# Substitutions in an antibody Fv against a Rokubacteria protein

The target is a lysidine-tRNA(Ile) synthetase C-terminal domain-containing protein from unclassified Candidatus Rokubacteria.

Target sequence: MSGPRLRLSTRRAPALAPRTLVPPARLALPEIGRTLEARVLDARDYAIPRGPDRVAFDADALPGALAVRCRRAGDRFTPFGGGERRLKTFLIDAKVPRWERGRVPLVEAAGAILWVAGFRRGALAPVTAASRRVLELALSPPALPR

Starting Fv, numbered sequentially along each chain: VH: QVQLQESGPGLVKPSETLSLTCTVSGGSISSSDYGWGWIRQPPGKGLEWIGSIYYDRSTNYNPSLKSRVTISVDTSKNQFSLKMNSMTAADTAVYYCARIDQFYEIGGIIYDGLTFDYWGQGTLVTVSS VL: QSALTQPPSVSGAPGQRVAISCTGSSASDERYGFIHWYQQLPRTAPKLLIYGSKGRTSGVPDRFSGSQSGTSASLVITGLQPEDEADYFCQSYDTIKNITVFGTGTKVTVL

A model of the two together, with the target as the first chain:
């Protein structure tokens, strides 16, 4: 067999490109092979399944447009029930694998991180007794292997 | 069924550091469903939240105490701990550890919450020379 | 101040109704989450009694009920029993300051 002209291709997994999310919507994230789904629901009949891939917020406490992006240097995050902290330290302490940290979707509302998708909801816009509408965010399919 | 038990000294001298440990049994301190809190009650007075810690090591503290409080976890022993520096007589209290449920359910509907659903029996800490 | 104010004490005879209020001191500028209630029997640890403003913890009699409107909440005990003599605390999460707040506490005396 003659010697082929074989070229080695180096491809790095693409970083998550920034996007706008206007609920209700389905937002494809092909860089990570997942879809971010946003639904607006009546709070009276809402039931949140437990799990890291689905979260709920008071829709009326949020802006109509959200941002979806990857992390940036200097990002800060306030976990629900916790205090504000550097996102970098949060990702380490939550045991997010190093190779995944730049690919974790961050849902942002008015400059603040609302959800570290698949890992931890932020402290903003909790569902309360006064809530009328719920914004549900869901990440599908299940997380990629580590 | 989850159970919590405080342990540590009952007597602390003024200016010294209080160190308390809460041992959790019947559940995992590493669960992402729960947080772990310290609450104190001076004799004859109300409850004061000291601070909380979660599986991801996120902490939050009462602003009036923040400068002298550290809460930590030891997952190998299924324990979390309180250190409080610079103790004074005003810090004499019963100290409770408690589990924090980040959610609660009413009639099949799940709500955001931060309830203290299981408590230790409490331990009296007296600050005296 | 981020505080939940309760009356220091209430009293009633057996069989009567008592109500305990829980009110946010800075309600106009702050938004509390759901109000939860704890019962502390003499010489015991507090116990979660009512959660999410109205949910009863397992084993709590239906004579205990809770309600909430905004930053104001109420715990009502109907058919008051001698064993209801205890301290009662409300608690919430201050969603603006991102901290846990307990109420000032109410002693219920059964006459």
């Amino acid at each position: 067999m003659s010697g082929p002209r074989l070229r080695l291709s180096t491809r790095r997994a693409p970083a998550l490109a920034p996007r706008t999310l206007v609920p209700p919507a389905r937002l494809a994230l092909p860089e990570i092979g997942r879809t971010l789904e946003a639904r607006v629901l009546d709070a009276r009949d809402y039931a949140i399944p437990r799990g890291p891939d689905r979260v709920a917020f008071d829709a009326d406490a949020l802006p109509g447009a959200l941002a979806v992006r990857c992390r940036r240097a200097g990002d800060r995050f306030t976990p629900f029930g916790g205090g504000e902290r550097r996102l970098k330290t949060f990702l380490i302490d939550a045991k997010v694998p190093r190779w995944e940290r730049g690919r974790v979707p961050l849902v942002e509302a008015a400059g603040a991180i609302l959800w570290v998708a698949g890992f931890r909801r932020g402290a903003l816009a909790p569902v309360t007794a006064a809530s009328r509408r719920v914004l549900e965010l869901a990440l599908s399919p299940p997380a990629l292997p580590r | 069924q989850v159970q919590l038990q405080e342990s540590g000294p009952g007597l602390v001298k003024p200016s010294e550091t209080l160190s308390l440990t809460c041992t959790v049994s019947g559940g995992s301190i590493s669960s992402s469903d729960y947080g772990w809190g310290w609450i104190r009650q001076p004799p004859g007075k109300g409850l004061e939240w000291i601070g909380s810690i979660y599986y991801d090591r996120s902490t939050n503290y009462n602003p009036s105490l923040k400068s002298r409080v550290t809460i930590s976890v030891d997952t190998s022993k299924n324990q979390f701990s309180l250190k409080m520096n610079s103790m004074t007589a005003a810090d004499t209290a019963v100290y409770y550890c408690a589990r924090i449920d980040q959610f609660y359910e009413i009639g099949g509907i799940i709500y955001d919450g931060l309830t203290f659903d299981y408590w230790g029996q409490g331990t009296l800490v007296t600050v005296s020379s | 101040q981020s505080a939940l104010t309760q009356p220091p004490s209430v009293s009633g005879a057996p069989g009567q109704r008592v109500a305990i209020s829980c009110t946010g001191s800075s309600a106009s500028d702050e938004r509390y989450g759901f109000i939860h209630w704890y019962q502390q029997l003499p010489r015991t640890a507090p116990k979660l009694l009512i959660y999410g403003s109205k949910g009863r913890t397992s084993g709590v009699p239906d004579r205990f009920s809770g309600s909430q409107s905004g930053t104001s909440a109420s715990l009502v005990i109907t058919g008051l029993q001698p064993e209801d003599e205890a301290d009662y605390f409300c608690q919430s999460y201050d969603t603006i300051k991102n901290i846990t707040v307990f109420g000032t506490g109410t002693k219920v005396t059964v006459l």

All structures and binding outcomes are computed predictions, and none has been tested experimentally.

## 1. Heavy-chain T59S + light-chain D29S

Heavy-chain T59 forms a backbone-to-backbone hydrogen bond with target G83, while light-chain D29 makes no lasting contact. With both substitutions, predicted affinity holds. Serine keeps the bond, which needs no particular side chain, and light-chain S29 stays unengaged. The starting design remains the reference.

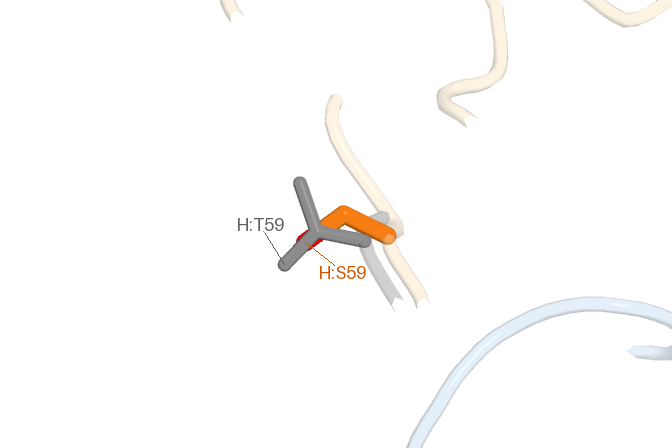
Heavy-chain T59S, with no target residue near enough to draw; close-ups show old side chains in gray, new ones in orange and target residues in blue. Dashes in these pictures mark polar contacts in a single prediction; the text follows the consensus of the predictions, so the two can differ.

## 2. Heavy-chain Y54I

Y54, in CDR-H2, rests against target G81. It would seem that Y54I leaves predicted affinity far lower. No reliable pose emerges, perhaps because a branched side chain cannot cover the exposed glycine backbone as a flat ring does.

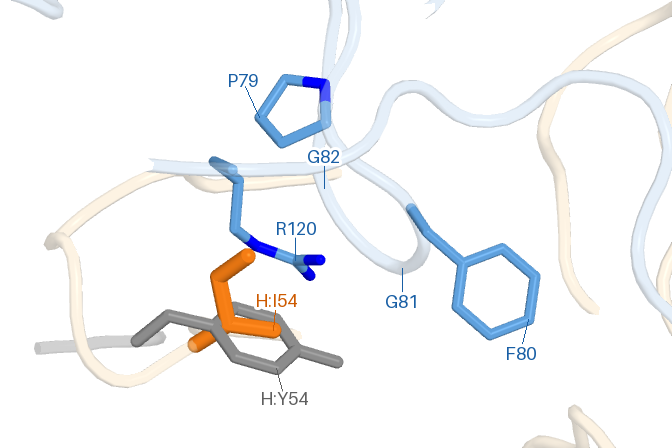
Heavy-chain Y54I beside target F80, G81 and G82.

## 3. Heavy-chain I109M

I109, in CDR-H3, only grazes target R44 and Y46. Modelled binding remains comparable. Methionine lies against R44, but this peripheral contact apparently adds little.

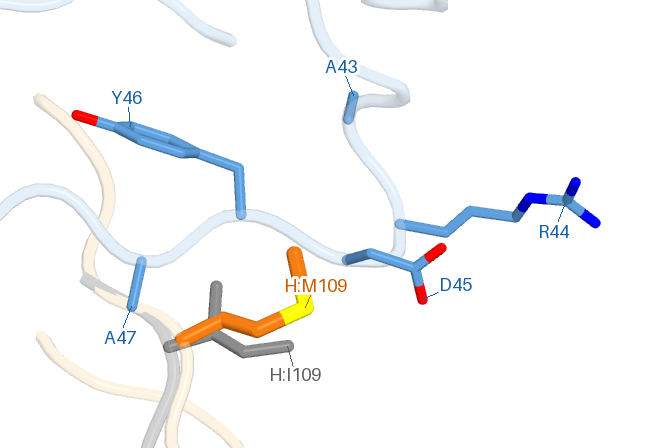
Heavy-chain I109M near target R44 and Y46.

## 4. Heavy-chain G113R + light-chain F34Y

Heavy-chain G113 brushes target F80, and light-chain F34 lies against target T128 and A129. The variant is predicted to bind about as strongly. Tyrosine preserves the packing, while arginine approaches the like-charged target R50. New CDR-H3 contacts with target A43, A47 and R50 may offset that repulsion.

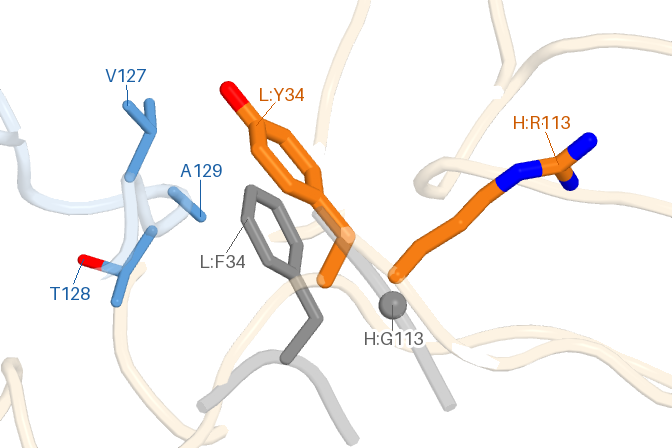
Light-chain F34Y and heavy-chain G113R, with target V127, T128 and A129.

## 5. Heavy-chain D56F + I110E

D56 forms a salt bridge with target R120 and touches target F90 and A94; I110 contacts target I48. Swapping in both is expected to leave a much weaker binder. The complex cannot be placed with confidence. Losing the salt bridge or setting a charge against a hydrophobic residue could each be responsible.

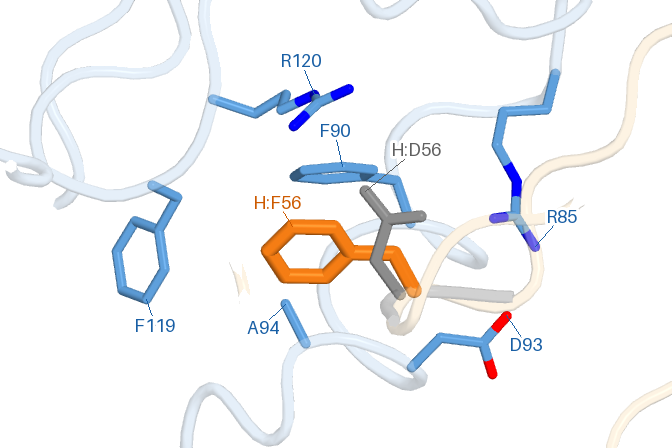
Heavy-chain D56F among target R85, F90, A94 and R120.

## 6. Light-chain R31T

R31, in CDR-L1, has no persistent target partner. With threonine here, predicted affinity is unchanged, and the position still makes no contact. The salt bridge from heavy-chain D33 to target R50 disappears, as in every neutral variant so far, suggesting that it is dispensable.

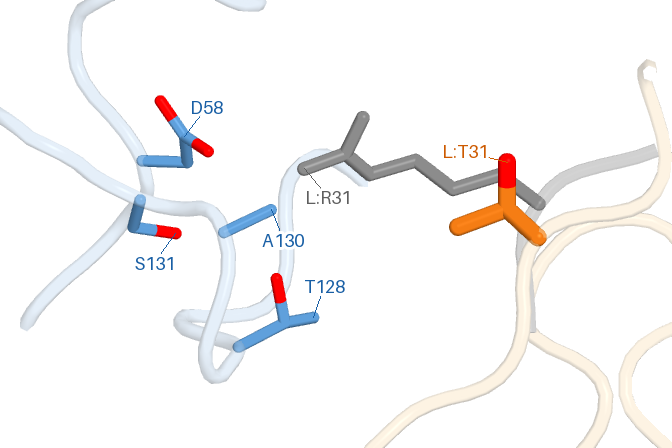
Light-chain R31T near target T128, A130 and S131.

## 7. Heavy-chain D56W + D101E

D56 pairs with target R120, and D101 with target R50. These substitutions appear to leave computed affinity far lower. Again there is no dependable pose. Since glutamate retains the charge, suspicion falls on a second bulky aromatic at position 56, although neither substitution is tested alone.

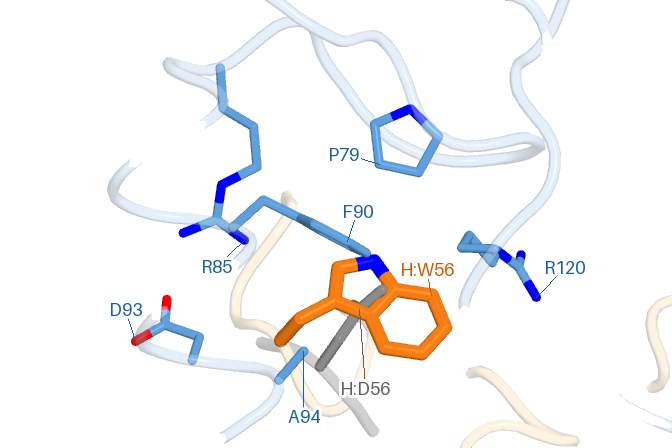
Heavy-chain D56W among target R85, F90, A94 and R120.

## 8. Light-chain Y93Q

Y93, in CDR-L3, covers target F80 and G81 and hydrogen-bonds to the G81 backbone. Predicted binding stays comparable. Glutamine keeps none of these contacts, so the tyrosine seems to contribute less than its position suggests.

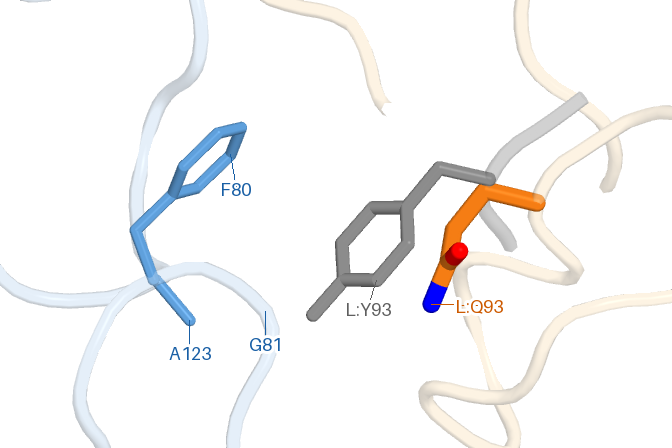
Light-chain Y93Q beside target F80, G81 and A123.

## 9. Heavy-chain Y54F + light-chain Y93R

Both tyrosines touch target G81, and the light-chain one also meets target F80. The variant is predicted to bind more strongly and becomes the reference. Heavy-chain F54 still covers G81, implying that the ring matters more than the hydroxyl. Light-chain R93 lies against F80 and reaches the target A123 backbone with a hydrogen bond. Heavy-chain F103 and light-chain Q68 also gain contacts, and neither substitution can take sole credit.

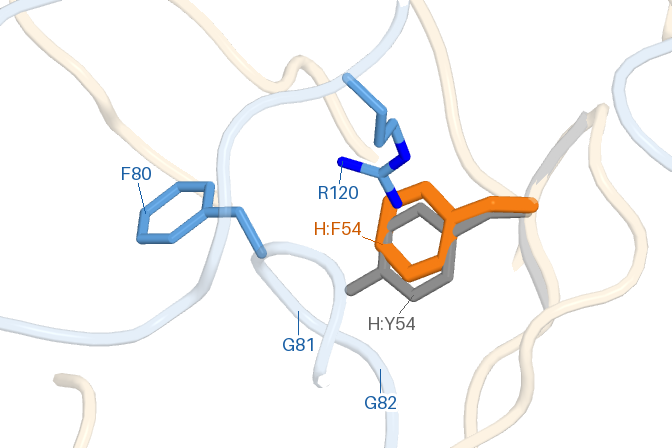
Heavy-chain Y54F beside target F80, G81 and G82.

## 10. Heavy-chain D101M + light-chain D29I

Heavy-chain D101 forms its salt bridge with target R50, while light-chain D29 skims target A130. Swapping in the pair gives a stronger binder in the model, and both substitutions are carried forward. Neither new residue holds a target contact, and heavy-chain F103 loses its hydrogen bond to R50, so the contacts do not explain the gain.

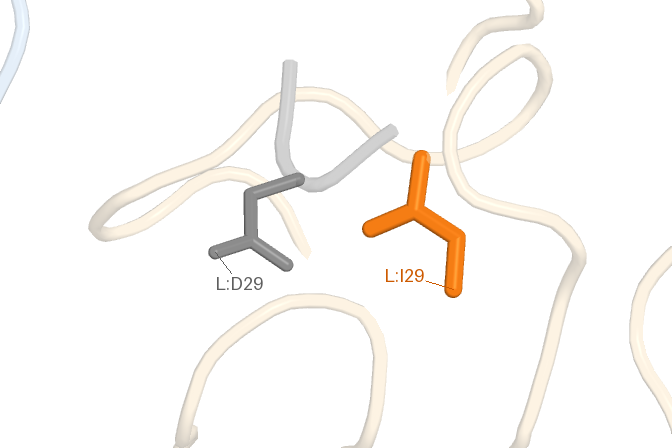
Light-chain D29I, with the old binder overlaid on the new pose and no target residue near enough to draw.

## 11. Heavy-chain D56H + D112M

D56 pairs with target R120. D112 pairs with target R121, touches target F80, P126 and V127, and hydrogen-bonds to the V127 backbone. When both are replaced, predicted affinity falls. The new residues retain much of the packing, and M112 keeps a backbone-to-backbone bond with V127, but both salt bridges and the side-chain bond to V127 vanish. Packing evidently does not compensate, though the cost of each substitution is unresolved.

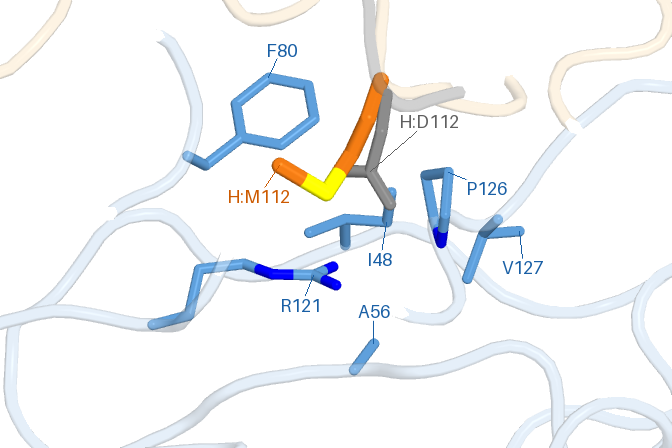
Heavy-chain D112M among target F80, R121, P126 and V127.

## 12. Light-chain F34D

In the reference, F34 of CDR-L1 touches target T128. It would seem that F34D leaves predicted affinity higher, and it joins the reference. Aspartate contacts T128 and A129 and hydrogen-bonds to the A129 backbone. A small acceptor probably suits this exposed loop better than phenylalanine or tyrosine, which only pack there.

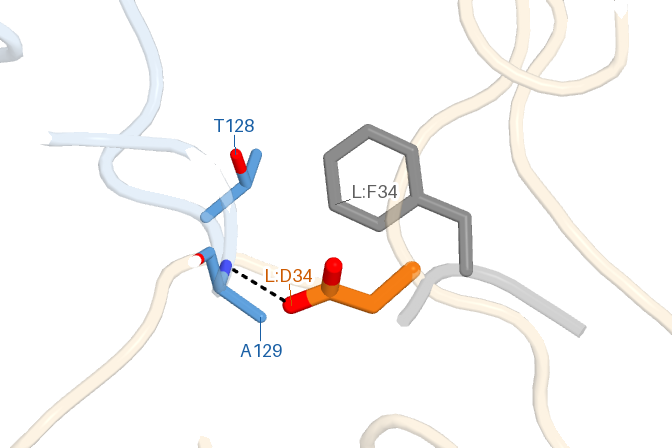
Light-chain F34D beside target T128 and A129.

## 13. Heavy-chain Y111H

Y111, in CDR-H3, lies along target V127, T128 and A129. Computed binding remains comparable, so the reference keeps tyrosine. Histidine touches the same residues, suggesting that a smaller ring suffices.

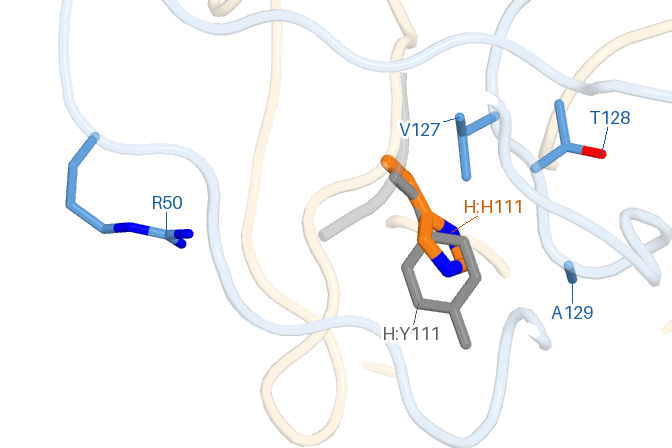
Heavy-chain Y111H along target V127, T128 and A129.

## 14. Heavy-chain Y111H + G113I

Y111 contacts target V127 to A129, and G113 has only marginal contact with target F80. The variant is predicted to bind less strongly. H111 loses V127 but hydrogen-bonds to the A129 backbone, while I113 adds no packing. Because Y111H alone is neutral, G113I is the likely cause. Arginine is tolerated here in variant 4, so branching near the loop backbone may matter more than size.

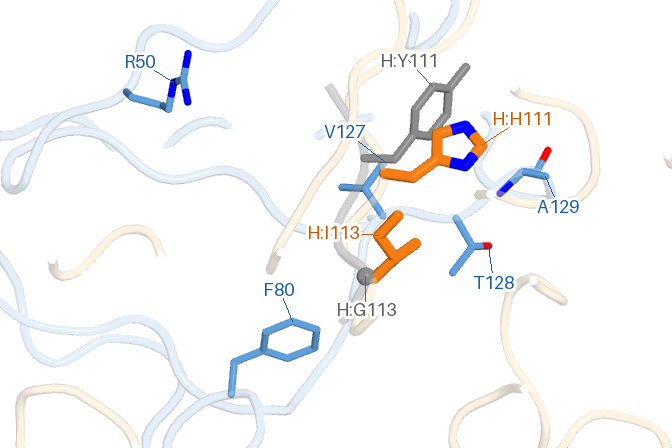
Heavy-chain Y111H and G113I, with target F80, V127, T128 and A129.

## 15. Light-chain R93K

R93 rests on target F80 and hydrogen-bonds to the target A123 backbone. Swapping in lysine is expected to leave an equally good binder, and arginine is retained. Lysine scarcely reaches either residue, so those contacts appear inessential.

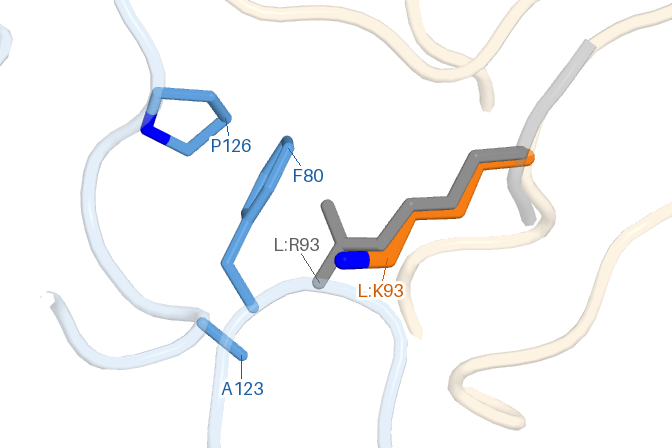
Light-chain R93K near target F80, A123 and P126.

## The final design and what the target favors

The best design is variant 12, carrying heavy-chain Y54F + D101M and light-chain D29I + F34D + Y93R. Its interface is modelled with confidence, and its predicted binding is far better than at the start.

Final Fv: VH: QVQLQESGPGLVKPSETLSLTCTVSGGSISSSDYGWGWIRQPPGKGLEWIGSIFYDRSTNYNPSLKSRVTISVDTSKNQFSLKMNSMTAADTAVYYCARIMQFYEIGGIIYDGLTFDYWGQGTLVTVSS VL: QSALTQPPSVSGAPGQRVAISCTGSSASIERYGDIHWYQQLPRTAPKLLIYGSKGRTSGVPDRFSGSQSGTSASLVITGLQPEDEADYFCQSRDTIKNITVFGTGTKVTVL

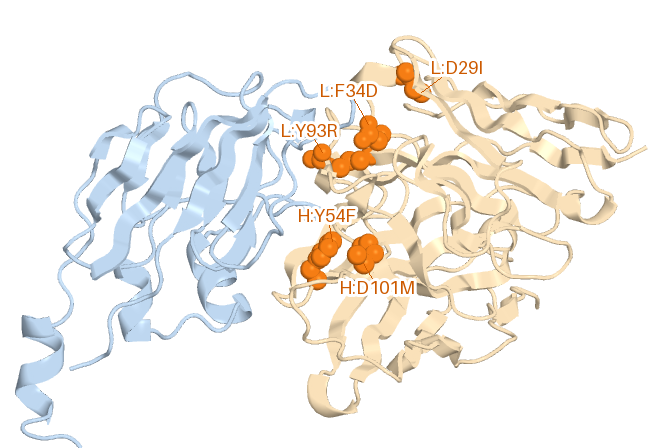
The final complex, with the target in pale blue, the binder in pale orange and substituted side chains as orange spheres.

The predictions favor an aromatic ring at heavy-chain 54 over target G81, aspartates at heavy-chain 56 and 112 opposite target R120 and R121, and a small hydrogen-bond acceptor at light-chain 34 for the target A129 backbone. Either tyrosine or histidine serves at heavy-chain 111. Heavy-chain Y55, S58, Q102 and L114 also line the interface but are untested.

Salt bridges to target R50 appear unnecessary, and heavy-chain 59 and 109 and light-chain 29, 31 and 93 accept the alternatives tried. The predictions disfavor isoleucine at heavy-chain 54 and probably at 113. On evidence from paired substitutions only, they also argue against removing the acids at heavy-chain 56 and 112 or placing a charge at heavy-chain 110, beside target I48.